# Fitting a nanobody to an XRE family transcriptional regulator

The target is an XRE family transcriptional regulator, or possibly one domain of it. The nanobody's site is made of helices and adjoining loops, where hydrophobic side chains lie beside acidic ones and accessible backbone groups.

Target sequence: MQKLTKKQKLRKQELKPKTKLRKERKKHELTTVFMADLIGLKDRRQYEQKESGKAPFHDYEISIISNYFHKTESELFF

Starting nanobody: QVQLQESGGGLVQPGGSLRLSCAASGSTENIRIMGWYRQDPGKGRELVALISRSGAARYAGSVKGRFTISRDNAKNTVYLEMSSLKPEDTAVYYCNALTPSPNSGYREFWGQGTQVTVSS

Co-folded model of the target and the binder:
């Protein structure tokens, strides 16, 4: 049974549901299709996995979303 | 660079209808979101409607049920069908487009605006 590396443990701890982001998205009445298009994902399912914490956001995706909502990364992702 | 050309504004009576168009030209292949904002004199621009590349739309609450946004990706054109117009819809309407930017996440482009006047 393979143990997680230090990097993998940190990534798993950082992969939490993004409840502040979800709240902000829903406040603006935006669909996950809209968000996927905004950050250049081909599929709303990929966005949904990231928002629910099953996959990480890339740094440039975080930048796009933070700028779009005029909020800090801390306000939306942490 | 992206250039946006708006058309379709004008004077209309309350209860009337108008159709706004915004054609995008230039480097249009990466436009992800297009939409309409409007501005009263002395105020900031407020959202009216947005539409994503795949057709996901969002509306301000004040226009829901009265305005419809649509997009023709082949022509890089967005449309705003406005019906049941009210005097409070009077504003300059601006077309907006978002593209990716390597350094700031996205870049915004704006049209010059088209006046919509709903006279009582």
């Amino acid at each position: 049974m393979q143990k997680l590396t230090k990097k993998q443990k940190l990534r798993k701890q950082e992969l939490k549901p993004k409840t502040k982001l979800r709240k902000e998205r829903k406040k603006h009445e935006l669909t996950t299709v809209f968000m996927a298009d905004l950050i250049g994902l081909k599929d709303r399912r990929q966005y949904e996995q990231k928002e629910s914490g099953k996959a990480p956001f890339h740094d440039y995706e975080i930048s796009i979303i933070s700028n779009y909502f005029h909020k800090t990364e801390s306000e939306l992702f942490f | 660079q992206v250039q946006l050309q708006e058309s379709g504004g004008g004077l209309v009576q309350p209860g009337g209808s108008l159709r706004l168009s915004c054609a995008a030209s230039g480097s249009t292949e990466n436009i992800r979101i297009m939409g309409w904002y409007r501005q009263d004199p002395g105020k900031g621009r407020e959202l009216v409607a947005l539409i994503s590349r795949s057709g996901a739309a969002r509306y301000a609450g004040s226009v829901k049920g009265r305005f419809t946004i649509s997009r023709d990706n082949a022509k890089n054109t967005v449309y705003l069908e406005m019906s049941s117009l009210k005097p409070e819809d009077t504003a300059v309407y601006y077309c907006n487009a978002l593209t990716p930017s390597p350094n700031s996440g996205y870049r915004e482009f704006w049209g010059q605006g088209t006046q919509v006047t709903v006279s009582s």

All structures and outcomes here come from a model's predictions, and none is measured. Residues are numbered sequentially along each chain, not by an antibody convention.

At the start, the nanobody's Ile33, Leu50, Ser52 and Ala56 gather around target Phe34, while its Arg32 and Ile33 cover target Leu38. In CDR2, Ser52 and Ser54 hydrogen-bond to target Asp37, and Arg58 reaches target His28 and Leu30. Framework Lys64 forms a salt bridge with target Glu29, and CDR3 meets target Asn67 and Tyr68.

Every mutation is in the nanobody, and each variant is compared with its parent sequence, the best design up to that point.

## The loops around target Asp37 and Leu38

What happens when S54N puts an amide in place of a CDR2 hydroxyl?

The variant comes out far behind in the prediction. Binder Ser54 hydrogen-bonds to target Asp37 through both its backbone and its side chain, whereas with asparagine the model finds no reliable arrangement of the complex. Asparagine can also donate hydrogen bonds, so that ability alone appears insufficient.

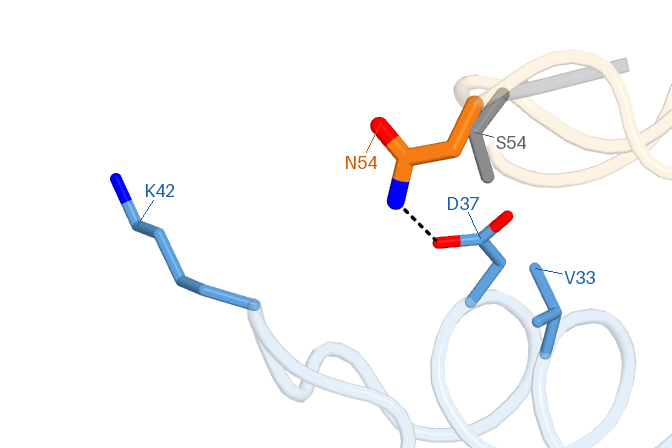
S54N is shown near target Val33, Asp37 and Lys42, with the old side chain in gray, the new one in orange and target residues in blue. In every panel, a dashed line is a polar contact in that particular model; the discussion ignores those that don't recur across predictions.

How does R32Y, which brings an aromatic ring into CDR1, fare?

It is expected to reduce affinity greatly. Binder Arg32 lies against target Leu38 and hydrogen-bonds to its backbone, but the tyrosine variant cannot be placed with confidence. A broad, rigid ring may fit poorly where a flexible chain can bend along the surface.

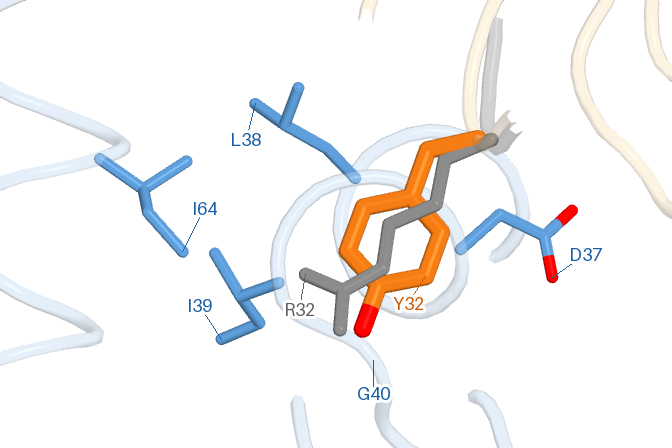
R32Y is laid onto the parent's pose beside target Asp37, Leu38, Ile39 and Gly40.

What about proline at the same position, in R32P?

The prediction is essentially unchanged, and the parent sequence stays. Binder Pro32 only grazes target Asp37 and Leu38, the arginine's hydrogen bond is gone, and binder Ile33 loses contact with Leu38. Arginine's contacts therefore seem dispensable, which suggests that tyrosine introduces a problem of its own.

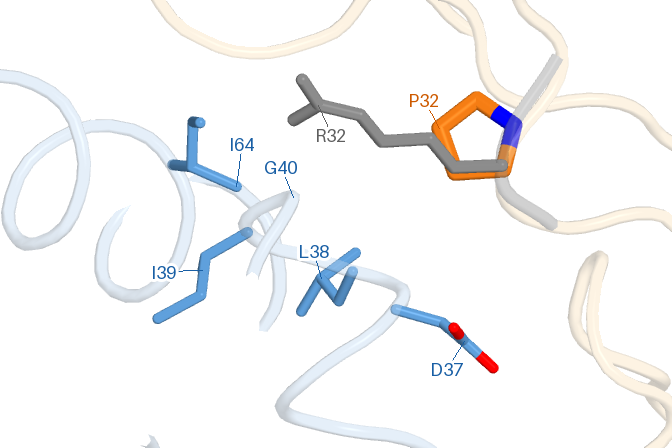
R32P is shown with target Asp37, Leu38, Ile39 and Gly40.

## The flanks at target Tyr68 and His28

Does L98M, which exchanges a branched CDR3 side chain for an unbranched one, alter the prediction?

The two designs are about level by the score, so leucine is retained. Methionine rests against target Tyr68 just as leucine does, and its extra flexibility brings no new partner.

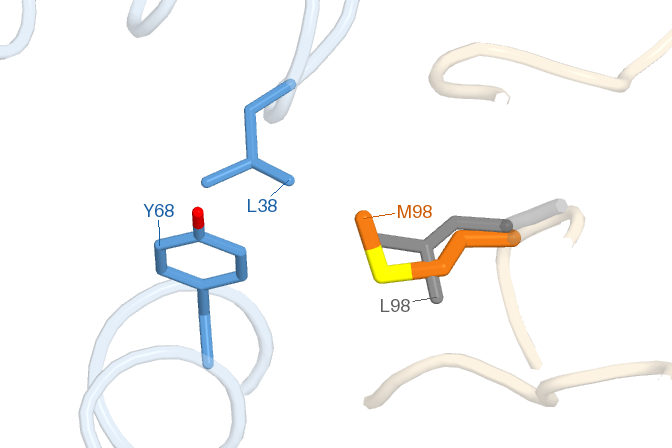
L98M is shown with target Leu38 and Tyr68.

What follows from R58K, a swap of one positive side chain for another in CDR2?

This variant is superior by the score and becomes the parent sequence. Binder Lys58 keeps the hydrogen bond to the backbone of target His28 and the contact with Leu30, though it gives up arginine's packing against His28. Elsewhere, binder Arg32 gains a contact with target Gly40. The slimmer lysine may present its charge to the backbone more comfortably, but the contacts do not clearly explain the gain.

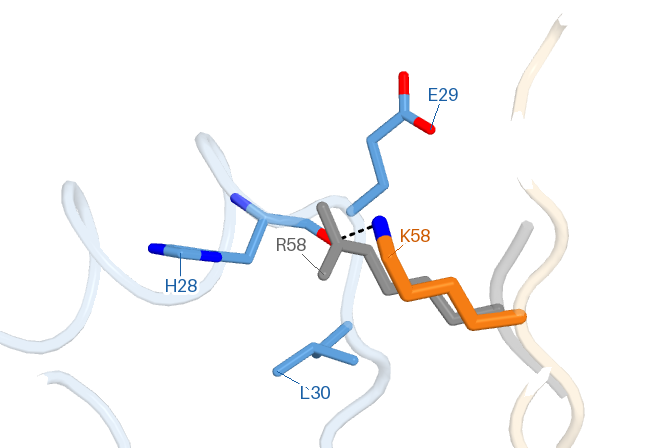
R58K is shown beside target His28, Glu29 and Leu30.

## The polar contacts of CDR2

With Lys58 in place, how does an acidic residue introduced by S54D perform?

It is far inferior by the score. The paired hydrogen bonds from binder Ser54 to target Asp37 give way to a complex too uncertain to interpret. A charged aspartate side chain cannot donate a hydrogen bond, and repulsion between the two carboxylates is a likely further cost.

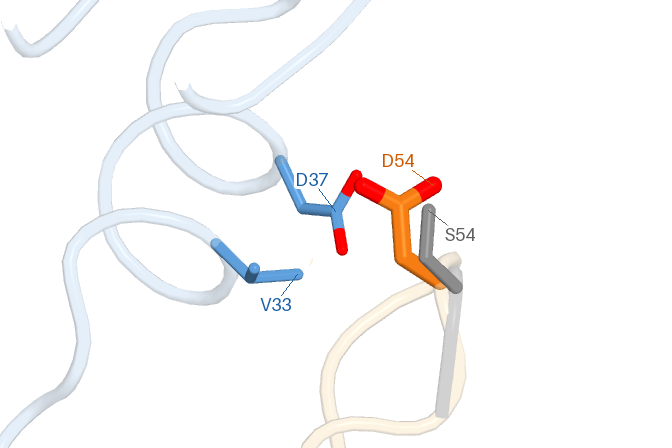
S54D is superimposed on the parent's pose near target Val33 and Asp37.

What if S54T keeps the hydroxyl and adds a methyl group?

The mutation is expected to reduce affinity. Binder Thr54 touches target Asp37 and still bonds to it through the side chain, but the backbone hydrogen bond is lost. Binder Arg32 also loses contact with target Asp37, as does binder Ser52 with target Phe34. Branching next to the backbone may nudge the loop out of position.

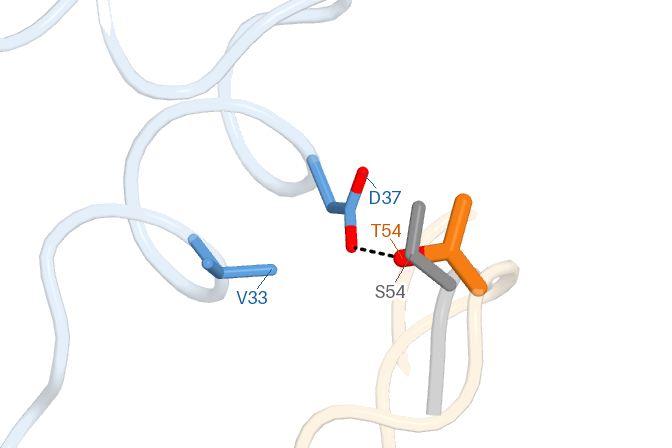
S54T is shown with target Val33 and Asp37.

How does the interface respond to the shorter, neutral side chain of K58N?

The variant falls far behind in the prediction. Binder Lys58 reaches the backbone of target His28 while lying against Leu30, and no dependable pose emerges with asparagine. Since both arginine and lysine make these contacts, length, positive charge or both probably matter.

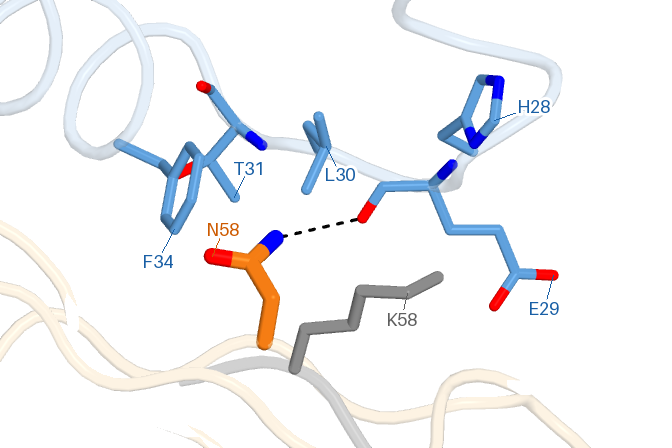
K58N is shown among target His28, Glu29, Leu30, Thr31 and Phe34.

What does removing the hydroxyl with S54A do?

The result is inferior by the score. Binder Ala54 preserves the backbone hydrogen bond to target Asp37 and loses the side-chain one. This complements the threonine variant: each keeps a different half of serine's pair and each falls short, suggesting that both bonds contribute.

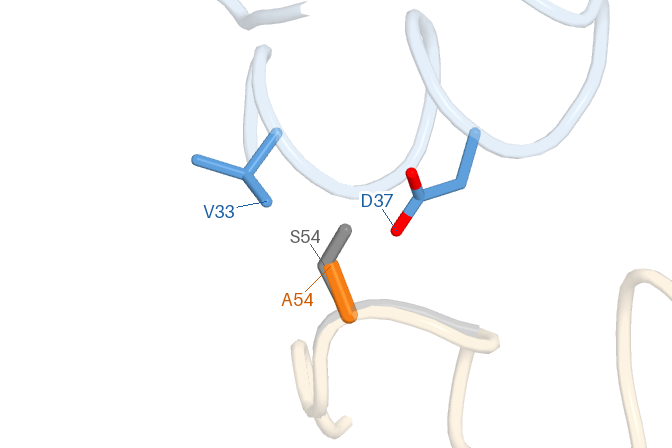
S54A is shown next to target Val33 and Asp37.

How does S52P, at the other serine facing target Asp37, turn out?

A large reduction in affinity is expected. Binder Ser52 sits against target Phe34 and Asp37 and hydrogen-bonds to the latter, while the proline variant has no convincing docked position. Proline removes the hydroxyl and constrains the backbone, and either change could disturb CDR2.

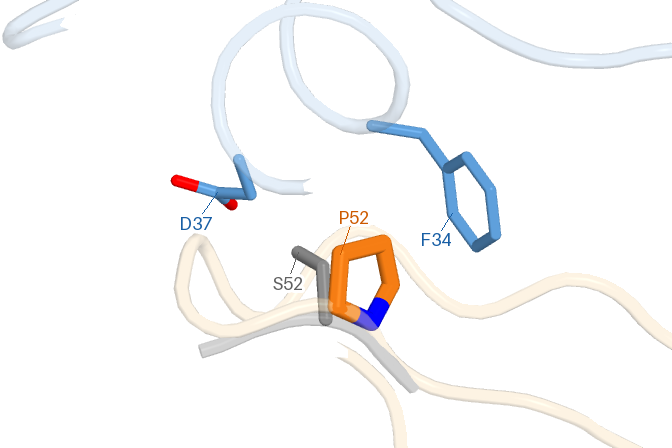
S52P is laid onto the parent's pose beside target Phe34 and Asp37.

## CDR3 and the surface around target Ile64

What comes of trading an aromatic ring for a positive charge with Y106R?

The variant roughly ties with its parent in the prediction and is not carried forward. Binder Tyr106 lies against target Asn67 and Tyr68 and bonds to the Asn67 backbone. Arginine instead bonds to the backbone of target Tyr68 and to His70, which it also leans against. Binder Pro100 gains contact with target Ile64, and binder Pro102 with target Tyr60 and Ile64. Meanwhile, binder Arg32 stops packing against target Asp37 and Gly40, and binder Ile33 against target Leu38. The gains in CDR3 plausibly offset the losses in CDR1.

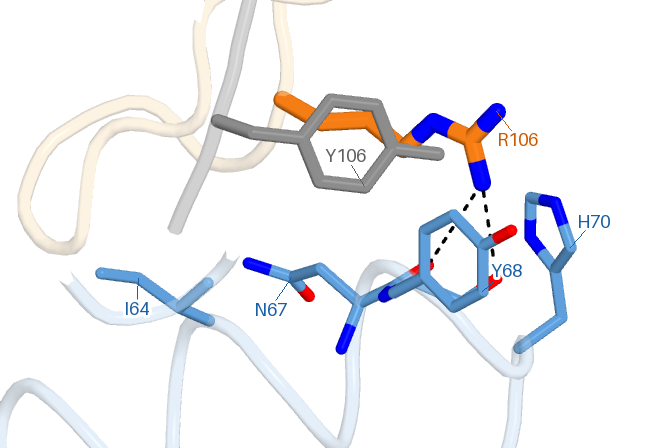
Y106R is shown with target Ile64, Asn67, Tyr68 and His70.

What is the effect of P100T, which replaces a CDR3 proline with threonine?

It comes out far ahead in the prediction, and R58K+P100T becomes the parent sequence. Binder Pro100 has no consistent partner in the previous parent, whereas Thr100 hydrogen-bonds to the backbone of target Leu38 and nestles against Leu38 and Ile64. Binder Pro102 also gains contact with target Tyr60, while binder Arg32 gives up its bond to the Leu38 backbone and its contact with target Gly40. Threonine probably suits this spot because it offers a hydroxyl to the backbone and a methyl group to the hydrophobic side chains nearby.

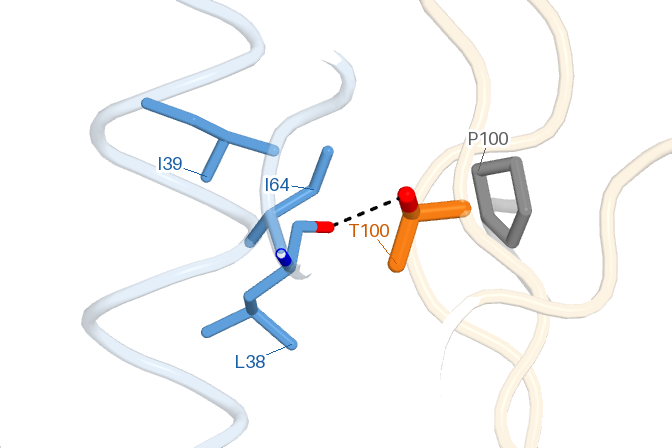
P100T is shown beside target Leu38, Ile39 and Ile64.

## The central patch and neighboring target Tyr68

On this new parent, what happens when S54H brings an imidazole ring into CDR2?

Predicted affinity is about the same, and serine stays. Binder His54 makes both the backbone and side-chain hydrogen bonds to target Asp37 and also packs against it. The backbone of binder Arg53 adds a bond to the same aspartate. Keeping the bonding pattern thus seems more important than being small, although histidine is tested on a different parent from the earlier replacements.

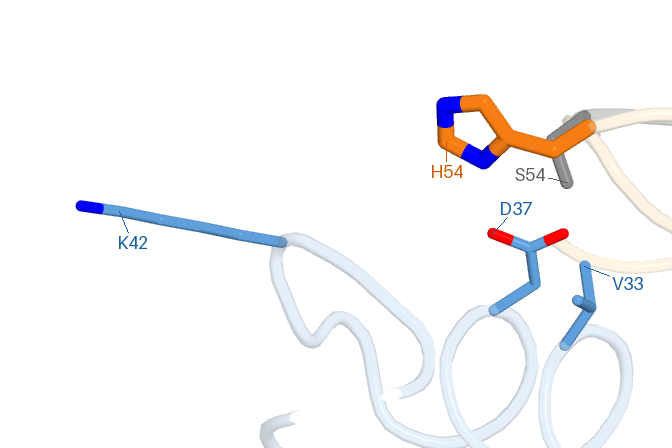
S54H is shown near target Val33, Asp37 and Lys42.

How does a charge introduced into CDR1 by I33K play out?

By the score, this variant is greatly inferior. Binder Ile33 spans target Phe34 and Leu38, and with lysine the model cannot settle on a binding mode. The likely cause is the cost of taking a charged group out of water and setting it against hydrophobic side chains.

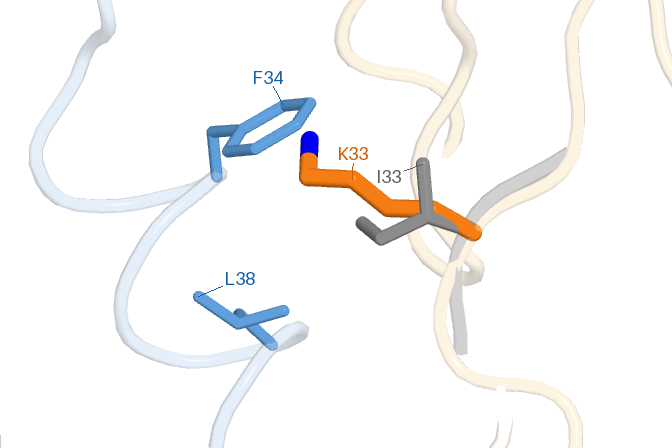
I33K is superimposed on the parent's pose with target Phe34 and Leu38.

What does T100D, with a carboxylate in place of the hydroxyl and methyl, do to CDR3?

It is expected to reduce affinity sharply. Binder Asp100 still touches target Ile64 but loses both the hydrogen bond and the packing with Leu38. Three other contacts disappear: binder Ser52 with target Phe34, binder Pro102 with target Tyr60, and binder Tyr106 with target Tyr68. Binder Arg32 picks up bonds to the backbones of target Leu38 and Ile39 and a contact with Gly40, without making up the difference. If threonine donates its hydrogen bond to a backbone carbonyl, as seems likely, a carboxylate cannot stand in for it.

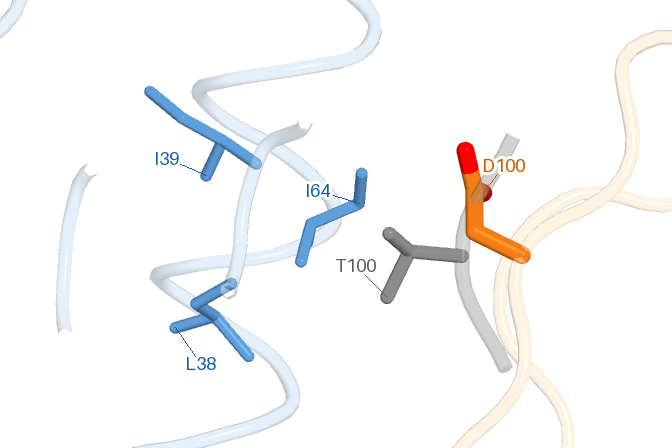
T100D is shown with target Leu38, Ile39 and Ile64.

How does I33M, a longer but still hydrophobic side chain, compare?

Methionine comes out behind in the prediction. Binder Met33 keeps the contacts with target Phe34 and Leu38 and extends to Asp37. However, binder Ser52 no longer packs against Phe34, nor binder Thr100 against Leu38. The longer chain may gain its extra contact by displacing its neighbors.

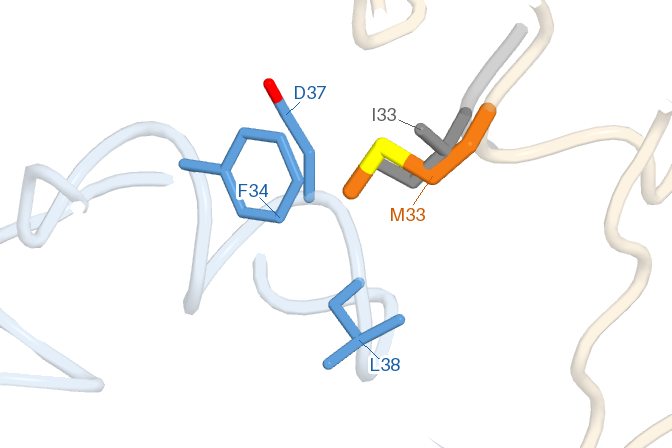
I33M is shown among target Phe34, Asp37 and Leu38.

What results when S52L places a hydrophobic side chain in CDR2?

The variant is markedly inferior by the score, and its placement on the target is unreliable. Binder Ser52 touches target Phe34 while bonding to Asp37. Leucine might suit the aromatic ring, but it cannot supply that bond and may crowd the aspartate. Together with the proline result, this points to a preference for a small hydrogen-bond donor.

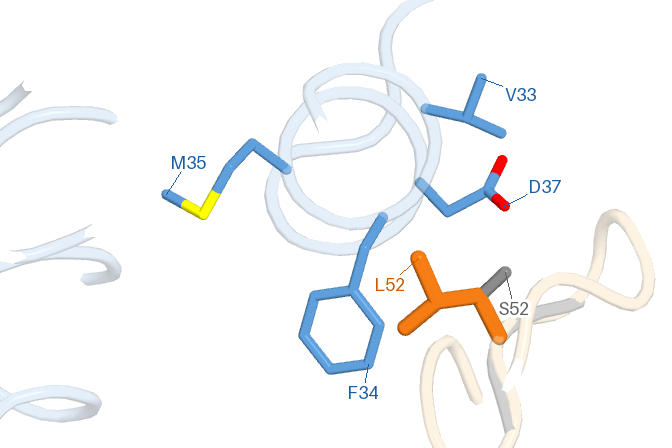
S52L is laid onto the parent's pose near target Val33, Phe34, Met35 and Asp37.

What happens when L98I moves the branch point of a CDR3 side chain?

The mutation is expected to enhance affinity and is kept. Binder Ile98 rests against target Tyr68, as leucine and methionine do, so the contacts do not account for the difference. Branching nearer the backbone may steady the base of CDR3 or improve the fit against the ring.

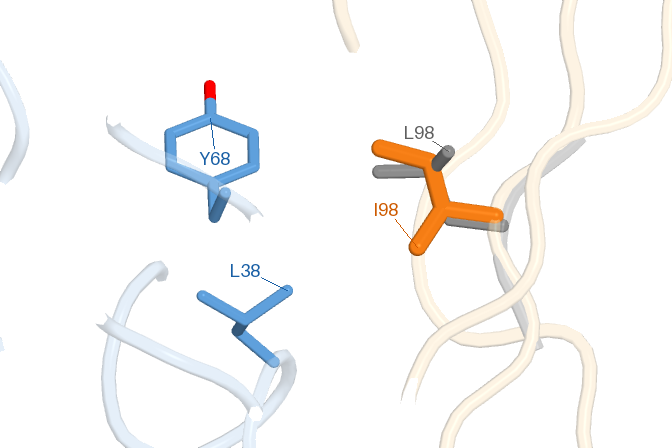
L98I is shown beside target Leu38 and Tyr68.

## The interface as a whole

The best design is R58K+L98I+P100T. It comes out far ahead of the starting nanobody in the prediction, with a confidently modelled interface.

Final nanobody: QVQLQESGGGLVQPGGSLRLSCAASGSTENIRIMGWYRQDPGKGRELVALISRSGAAKYAGSVKGRFTISRDNAKNTVYLEMSSLKPEDTAVYYCNAITTSPNSGYREFWGQGTQVTVSS

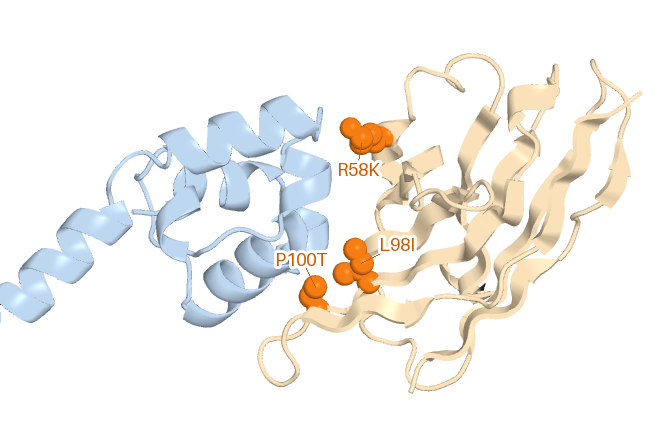
The whole final complex is shown with the target in pale blue, the binder in pale orange and the side chains of R58K+L98I+P100T as orange spheres.

The predictions favor a binder that covers target Phe34 and Leu38 with hydrophobic side chains and supplies hydrogen-bond donors around them. Binder Ile33, Leu50 and Ala56 provide the cover, with isoleucine preferred to methionine at position 33. Target Asp37 is well served by serine at binder position 52 and by a residue at 54 that bonds through both backbone and side chain, as serine and histidine do.

In CDR3, the predictions favor threonine at position 100, where it bonds to the backbone of target Leu38 and bridges to Ile64, and isoleucine at 98 against target Tyr68. Binder Pro102 and Tyr106 extend the contact along that helix. On the other flank, binder position 58 does best with a long, positive side chain, preferably lysine, that reaches the backbone of target His28. There is some latitude at binder positions 32 and 106, which tolerate proline and arginine respectively.

The binder changes that the predictions most disfavor are acidic residues at 54 or 100, lysine at 33, asparagine at 54 or 58, proline or leucine at 52, and tyrosine at 32.